Designing a minibinder for an MmcQ/YjbR family DNA-binding protein

The target is an MmcQ/YjbR family DNA-binding protein from Leuconostoc.

Target sequence: MKRFESFGNQLPHAKVYYRIDWETVYFDLDGKMFGLMSPKADNNTLLTLKGDPEANIIMRELYNDVIPGYHTNKKHWNSIRLNTTELSDTEVEKMIKKSYDLVWLNLPQSVKDRLRNGA

Starting binder sequence: PLPLDRVMDFYRTALEDRGFTALDLLEDEKLLIQGFVKGRRKVIIHVVLQDDKVEVYITIRVYPQ

Predicted structure:
Amino acid sequence: MKRFESFGNQLPHAKVYYRIDWETVYFDLDGKMFGLMSPKADNNTLLTLKGDPEANIIMRELYNDVIPGYHTNKKHWNSIRLNTTELSDTEVEKMIKKSYDLVWLNLPQSVKDRLRNGA
Amino acid sequence: PLPLDRVMDFYRTALEDRGFTALDLLEDEKLLIQGFVKGRRKVIIHVVLQDDKVEVYITIRVYPQ
Repeated sequence: MKRFESFGNQLPHAKVYYRIDWETVYFDLDGKMFGLMSPKADNNTLLTLKGDPEANIIMRELYNDVIPGYHTNKKHWNSIRLNTTELSDTEVEKMIKKSYDLVWLNLPQSVKDRLRNGA
Repeated sequence: PLPLDRVMDFYRTALEDRGFTALDLLEDEKLLIQGFVKGRRKVIIHVVLQDDKVEVYITIRVYPQ
């Protein structure tokens, strides 16, 4: 839990924090969601991340612990059961980075310029 | 398909009529999330656009005193 929160917080301009209103750890890039995570480590703990639609389908086929995005758009989001033994922490971190990159790519250019040059 | 905001407004109105207070709304592409509180109860609603259909997920929590 804390490892992935720390990893997400280290990404440029990203903030990872608990949202009491939704009871979810929110992965925030300038007000855009790049992840959601269950607040407690248990058998129901999910990390929901954005991915390319085709890659998302492939990942679900490869791993039992990767499922369609829980309570999110299932074309664009997958959820990972964090009690997994199929995926290493490093592999999950790569998926976090990919989600971040996809959200960054879709930010308006004026926003990207602002973030790069300071707010 | 119904706009996501009209669907969330339906639930917001129904819950506010029952004494719940709306919390901050998350708006993101194809997704709305909003929590609602009344006393020890919280209702969390996800409104999701999936293909051309709107899906609604409702989570209800009741907290101890």

Every structure and binding effect described here is a computed prediction, not a measurement.

What happens when the starting binder, the first template, receives Leu26Lys and Gln50Glu? Binder Leu26 lies in the first strand, against target Trp22 and Tyr26. Binder Gln50, in the third strand, rests on target Lys74 and hydrogen-bonds to its backbone.

Result: The pair is predicted to weaken binding, and the template stays. The mutant cannot be placed reliably on the target. A charged lysine may be a poor substitute for leucine beside two aromatic rings, but either mutation could be responsible.

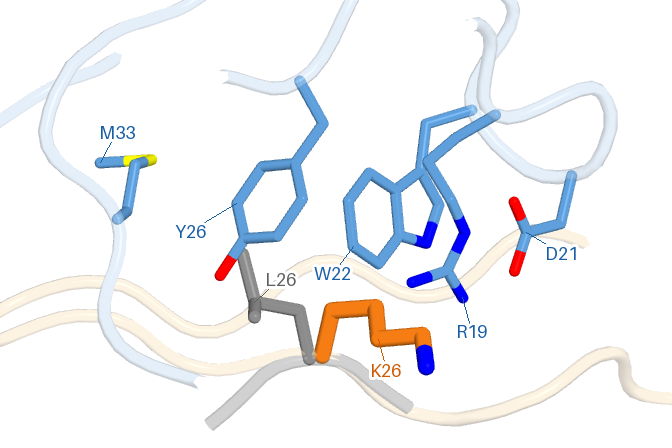
Leu26Lys is laid onto the template's pose near target Trp22 and Tyr26, with the old side chain gray, the new one orange and target residues blue. The close-ups each come from a single predicted structure, whose polar contacts are dashed; some don't hold up in repeat predictions, and the text doesn't count them.

How does Asp28Phe fare? Binder Asp28, in the first strand, accepts a hydrogen bond from the backbone of target Met33.

Result: This mutant scores below the template and is dropped. Its position on the target is uncertain, but a phenyl ring cannot accept the bond that aspartate does, which may explain the loss.

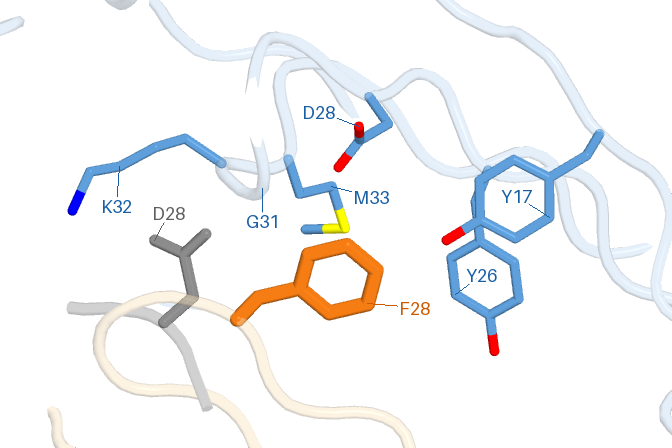
Asp28Phe is shown with target Tyr26, Gly31, Lys32 and Met33.

What does Asp28Glu do at the same site? It lengthens by one carbon the acidic side chain that bonds to the target's Met33 backbone.

Result: It is predicted to boost binding and becomes the template. Glu28 keeps the hydrogen bond and also lies against Met33, so the extra length probably adds packing while preserving the acceptor. Elsewhere, binder Asp24 loses a backbone bond to target Trp22 but escapes the like charge of target Asp21, which may also matter.

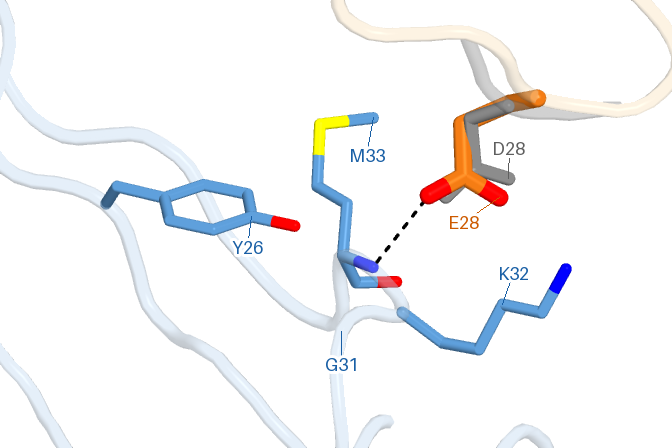
Asp28Glu is shown with target Tyr26, Gly31, Lys32 and Met33.

What is the effect of Arg61Gln? Binder Arg61, in the fourth strand, forms a salt bridge with target Glu23.

Result: The mutant ranks worse and is set aside. No dependable model of its complex emerges. Glutamine is shorter and neutral, so the likely cost is the missing charge pair with Glu23.

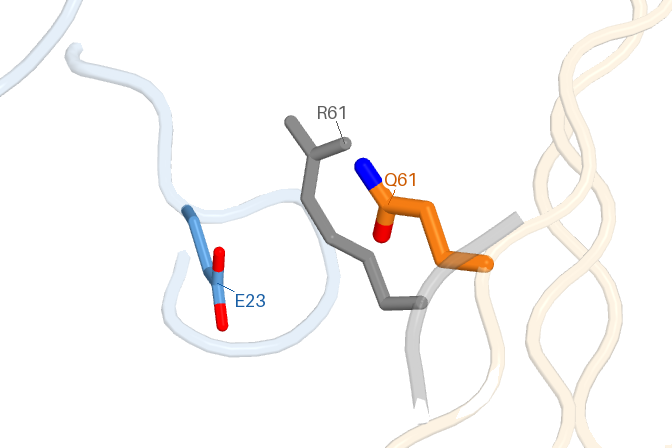
Arg61Gln is shown with target Glu23.

How do Leu23Gly and Lys30Tyr act together? Both are in binder loops, where Leu23 leans on target Asp21 and Lys30 on target Asn73 and His76.

Result: The pair brings a predicted gain, and both mutations enter the template. Gly23 only grazes Asp21, while Tyr30 keeps the partners that lysine had. Binder Asp24 gains a salt bridge to target Arg19 and backbone hydrogen bonds to target Asp21 and Trp22. Glycine's flexibility may let this loop settle closer, though the two mutations cannot be credited separately.

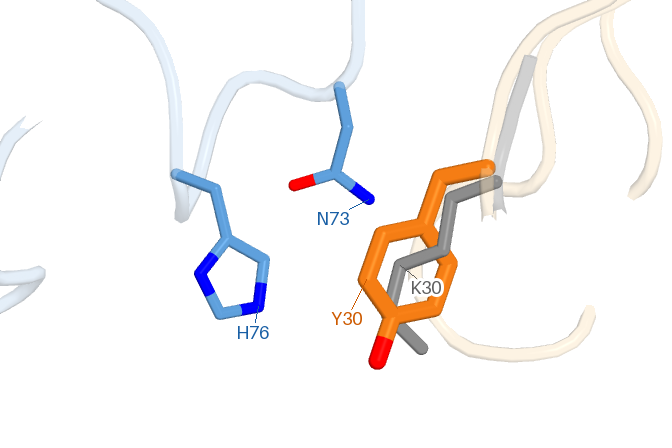
Lys30Tyr is shown with target Asn73 and His76.

What follows from Leu26Ile with Gln50Trp? Binder Leu26 still sits against target Trp22 and Tyr26, and Gln50 still bonds to the backbone of target Lys74.

Result: Predicted binding is greatly diminished, so neither is kept. The model finds no convincing arrangement for the complex. Isoleucine branches nearer the backbone and may fit the rings less well, while tryptophan is much bulkier than glutamine. Either or both could be the cause.

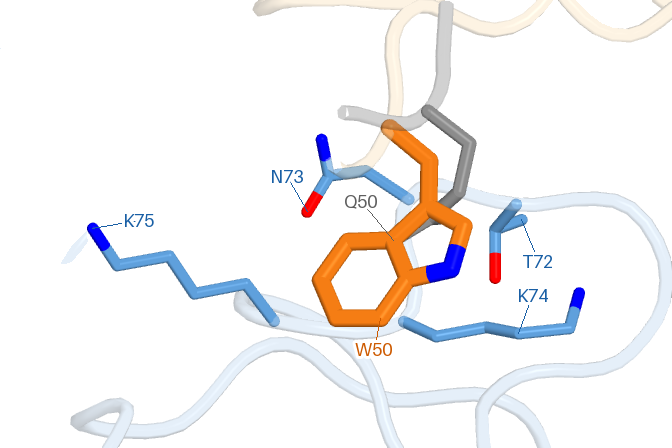
Gln50Trp is shown with target Thr72, Asn73, Lys74 and Lys75.

What does Leu49Gln do? Binder Leu49, in the third strand, hydrogen-bonds through its own backbone to target Asn73.

Result: The mutant ranks about level with the template, which is retained. The backbone bond survives, as expected for a contact that needs no particular side chain. Binder Gln50 gains a bond to the backbone of target Thr72, while binder Tyr57 loses its bond to target Lys74.

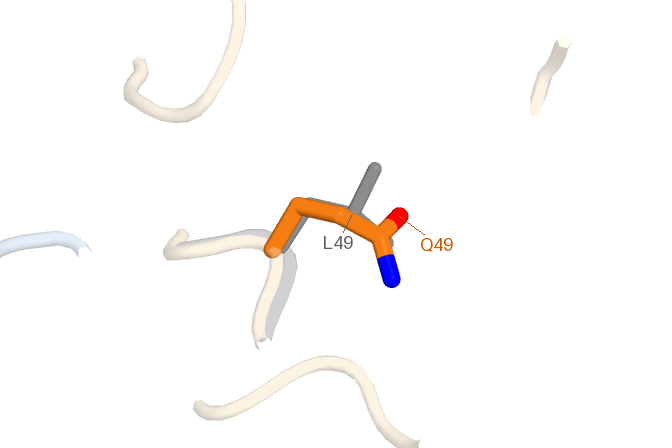
Leu49Gln is shown with no target residue near enough to be drawn.

How does the combination of Tyr30Phe and Gln50Asn compare? Binder Tyr30 touches target Asn73 and His76, and Gln50 meets target Lys74 through packing and a bond to its backbone.

Result: Predicted binding is essentially unchanged, and the template stands. Both new residues keep their predecessors' contacts, although binder Val48 parts from target Asn73 and Tyr57 loses its bond to Lys74. Unless the effects cancel, the tyrosine hydroxyl is dispensable and a shorter amide serves at position 50.

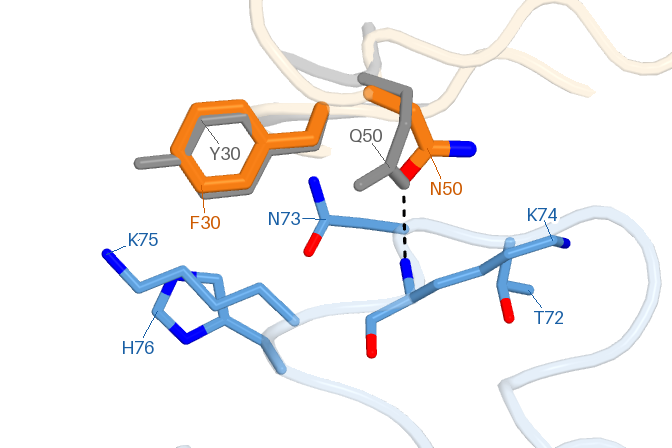
Tyr30Phe and Gln50Asn are shown with target Asn73, Lys74 and His76.

What comes of Ile33Leu? Binder Ile33, in the second strand, presses against target Trp22.

Result: The mutation is predicted to strengthen binding and is carried forward. Leu33 touches the same tryptophan, so the contacts alone do not explain the gain. Leucine has the same size but branches farther out, and that shape may suit the ring better.

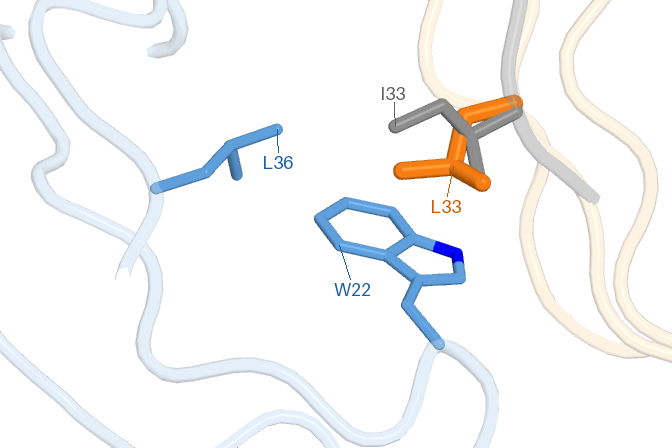
Ile33Leu is shown with target Trp22 and Leu36.

How does Leu49Met compare with the template? The residue being replaced is again the binder leucine whose backbone bonds to target Asn73.

Result: The two score about the same, and leucine stays. Met49 makes the same backbone bond. With glutamine also tolerated, this side chain seems to contribute little to the interface.

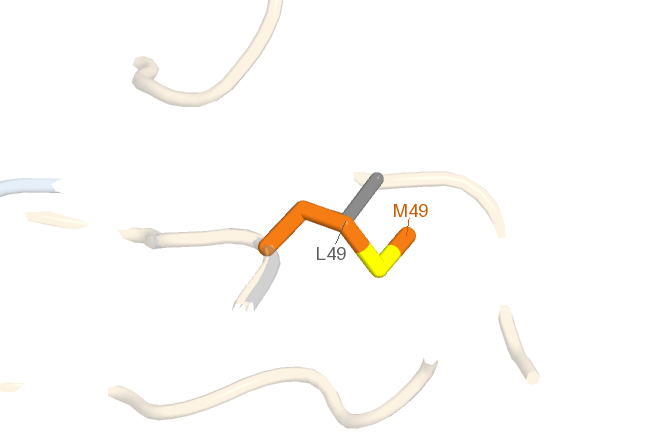
Leu49Met is shown without target residues, since none lies close enough.

What is the effect of Gln34Asn? Binder Gln34, in the second strand, only brushes target Trp22.

Result: There is no appreciable predicted change, and the mutation is not adopted. Asn34 is just as marginal to Trp22, so shortening the amide probably gives up little.

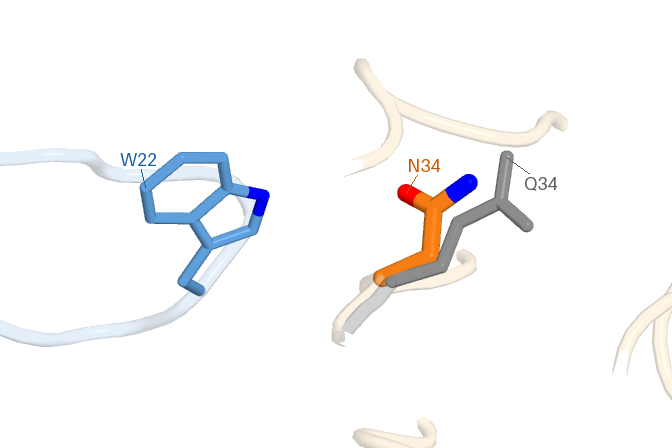
Gln34Asn is shown with target Trp22.

What happens with Asp24Glu and Gln50His? Binder Asp24 forms a salt bridge with target Arg19 and backbone bonds with target Asp21 and Trp22, despite lying near Asp21's negative charge. Binder Gln50 rests on target Lys74 and bonds to its backbone.

Result: The mutant scores far below the template and is discarded. His50 preserves the Lys74 contacts. Glu24 keeps the salt bridge and avoids the like charge, but loses both backbone bonds. This points toward a disturbed loop around position 24, although a cost from histidine cannot be excluded.

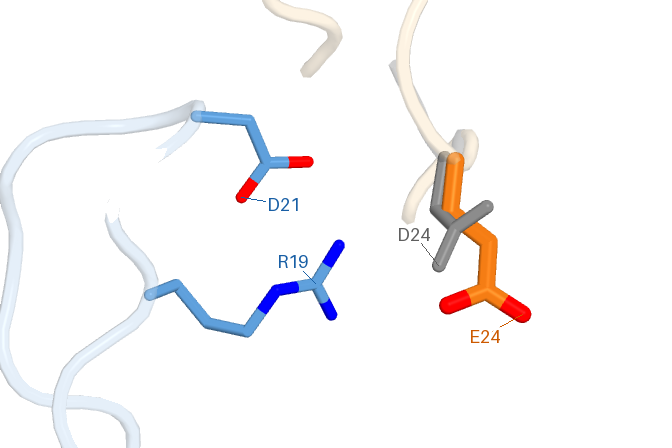
Asp24Glu is shown with target Arg19 and Asp21.

What does Tyr30Asp do? It puts a small acid in place of the binder ring that lies against target Asn73 and His76.

Result: The ranking hardly moves, and Tyr30 remains. Asp30 touches Asn73 but no longer reaches His76, so neither the ring nor that contact seems essential. This hints that the earlier paired gain owes more to Leu23Gly, which is never tested alone.

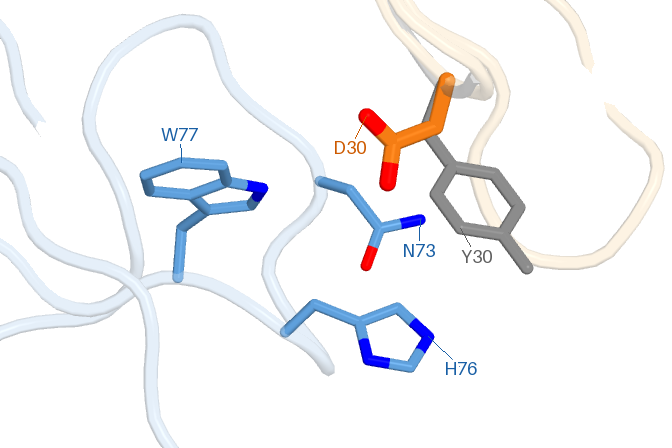
Tyr30Asp is shown with target Asn73, His76 and Trp77.

How does Leu26Tyr fare? Binder Leu26 supplies a nonpolar surface for target Trp22 and Tyr26.

Result: It is predicted to diminish binding, so leucine is kept. The new tyrosine touches both rings, reaches target Lys32 and Met33, and hydrogen-bonds to the Met33 backbone. However, binder Asp24 loses its salt bridge to Arg19 and its backbone bond to Asp21. The larger side chain may displace the neighboring loop, costing more than its added contacts return.

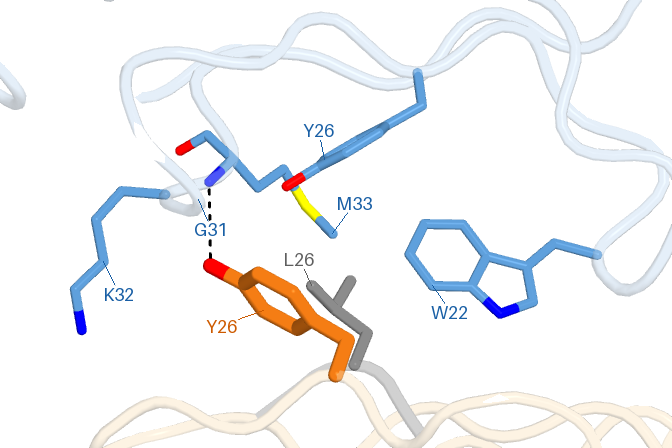
Binder Leu26Tyr is shown with target Trp22, Tyr26, Lys32 and Met33.

What follows from Gly35Lys with Ile44His? Binder Gly35, in the second strand, makes only faint contact with target Asp21 and Trp22. Binder Ile44, in the third, lies against target Glu23.

Result: The pair gives a large predicted loss and is rejected. The mutant has no trustworthy modelled position. Lysine may need room that glycine's site lacks, or histidine may spoil isoleucine's packing, and the two effects cannot be separated.

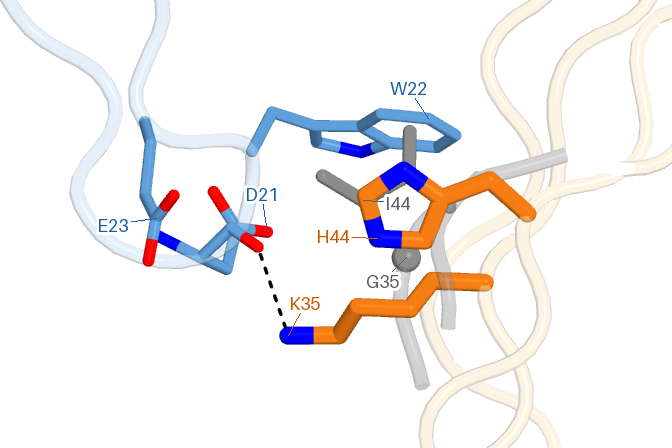
Gly35Lys and Ile44His are shown with target Asp21, Trp22 and Glu23.

What comes of Leu31Tyr? Binder Leu31, in the second strand, makes a nonpolar contact with target Met33.

Result: The mutant ranks far worse, leaving the template as it is. Tyr31 keeps Met33 and also reaches target Leu36 and Thr72, so lost contacts do not account for the drop. The ring may be too large here, or its hydroxyl may be buried without a partner.

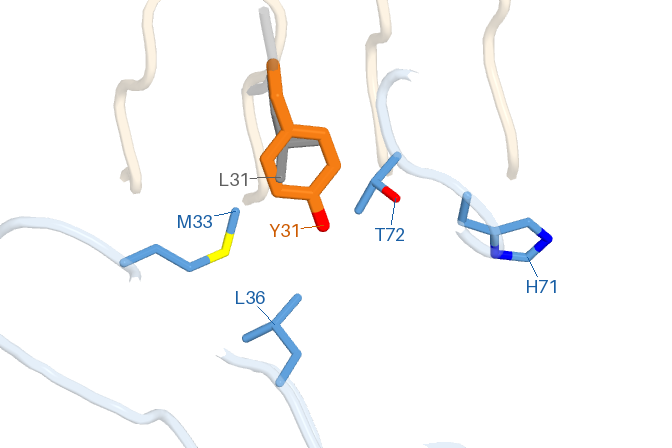
Leu31Tyr is shown with target Met33, Leu36, His71 and Thr72.

How does His46Gln compare? Binder His46, in the third strand, rests against target His71.

Result: It is predicted to weaken binding and is not kept. Gln46 still touches His71 and adds a hydrogen bond to it, while binder Tyr63 stops packing against target Glu23. Contact between the two histidine rings may be worth more than the new bond.

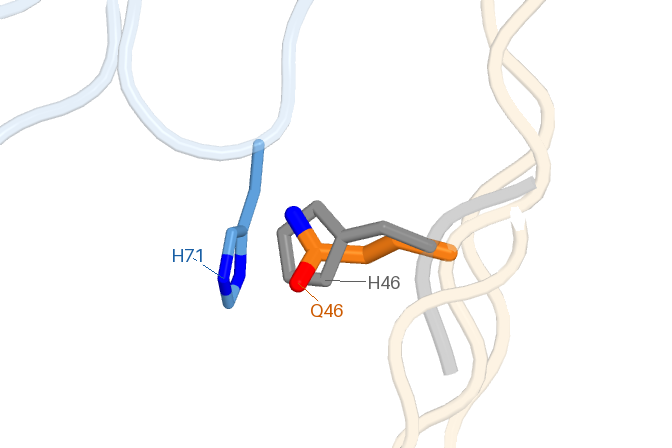
His46Gln is shown with target His71.

The best design carries Leu23Gly, Asp28Glu, Lys30Tyr and Ile33Leu. It ranks far better than the starting binder, and its interface is predicted with confidence.

Final binder sequence: PLPLDRVMDFYRTALEDRGFTAGDLLEEEYLLLQGFVKGRRKVIIHVVLQDDKVEVYITIRVYPQ

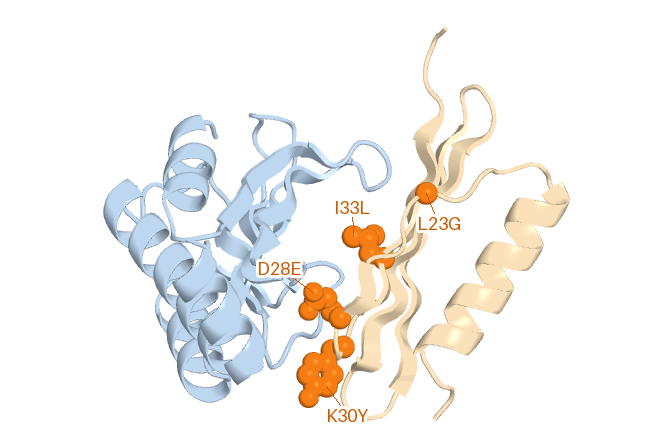
The final complex is shown with the target pale blue, the binder pale orange and the side chains that differ from the start as orange spheres.

For this target, the predictions favor leucines at binder positions 26, 31 and 33, covering target Trp22, Tyr26 and Met33. They favor glutamate at 28 to bond to the Met33 backbone, arginine at 61 to pair with target Glu23, and histidine at 46 against target His71. Binder Lys42, Ile44 and Tyr63 also meet Glu23, and Tyr57 meets His71 and Lys74, though none is tested alone. Evidence from paired mutations supports Gly23 and Asp24 in the loop facing target Arg19, Asp21 and Trp22, and an amide at 50 beside target Lys74.

Binder positions 30, 34 and 49 tolerate the alternatives tried. The predictions argue against aromatic rings at 26, 28 and 31 and against removing the charge at 61, and less directly against a large residue at 35 or histidine at 44. A side chain that fits and leaves its neighbors' bonds intact tends to rank better than one that merely touches more of the target.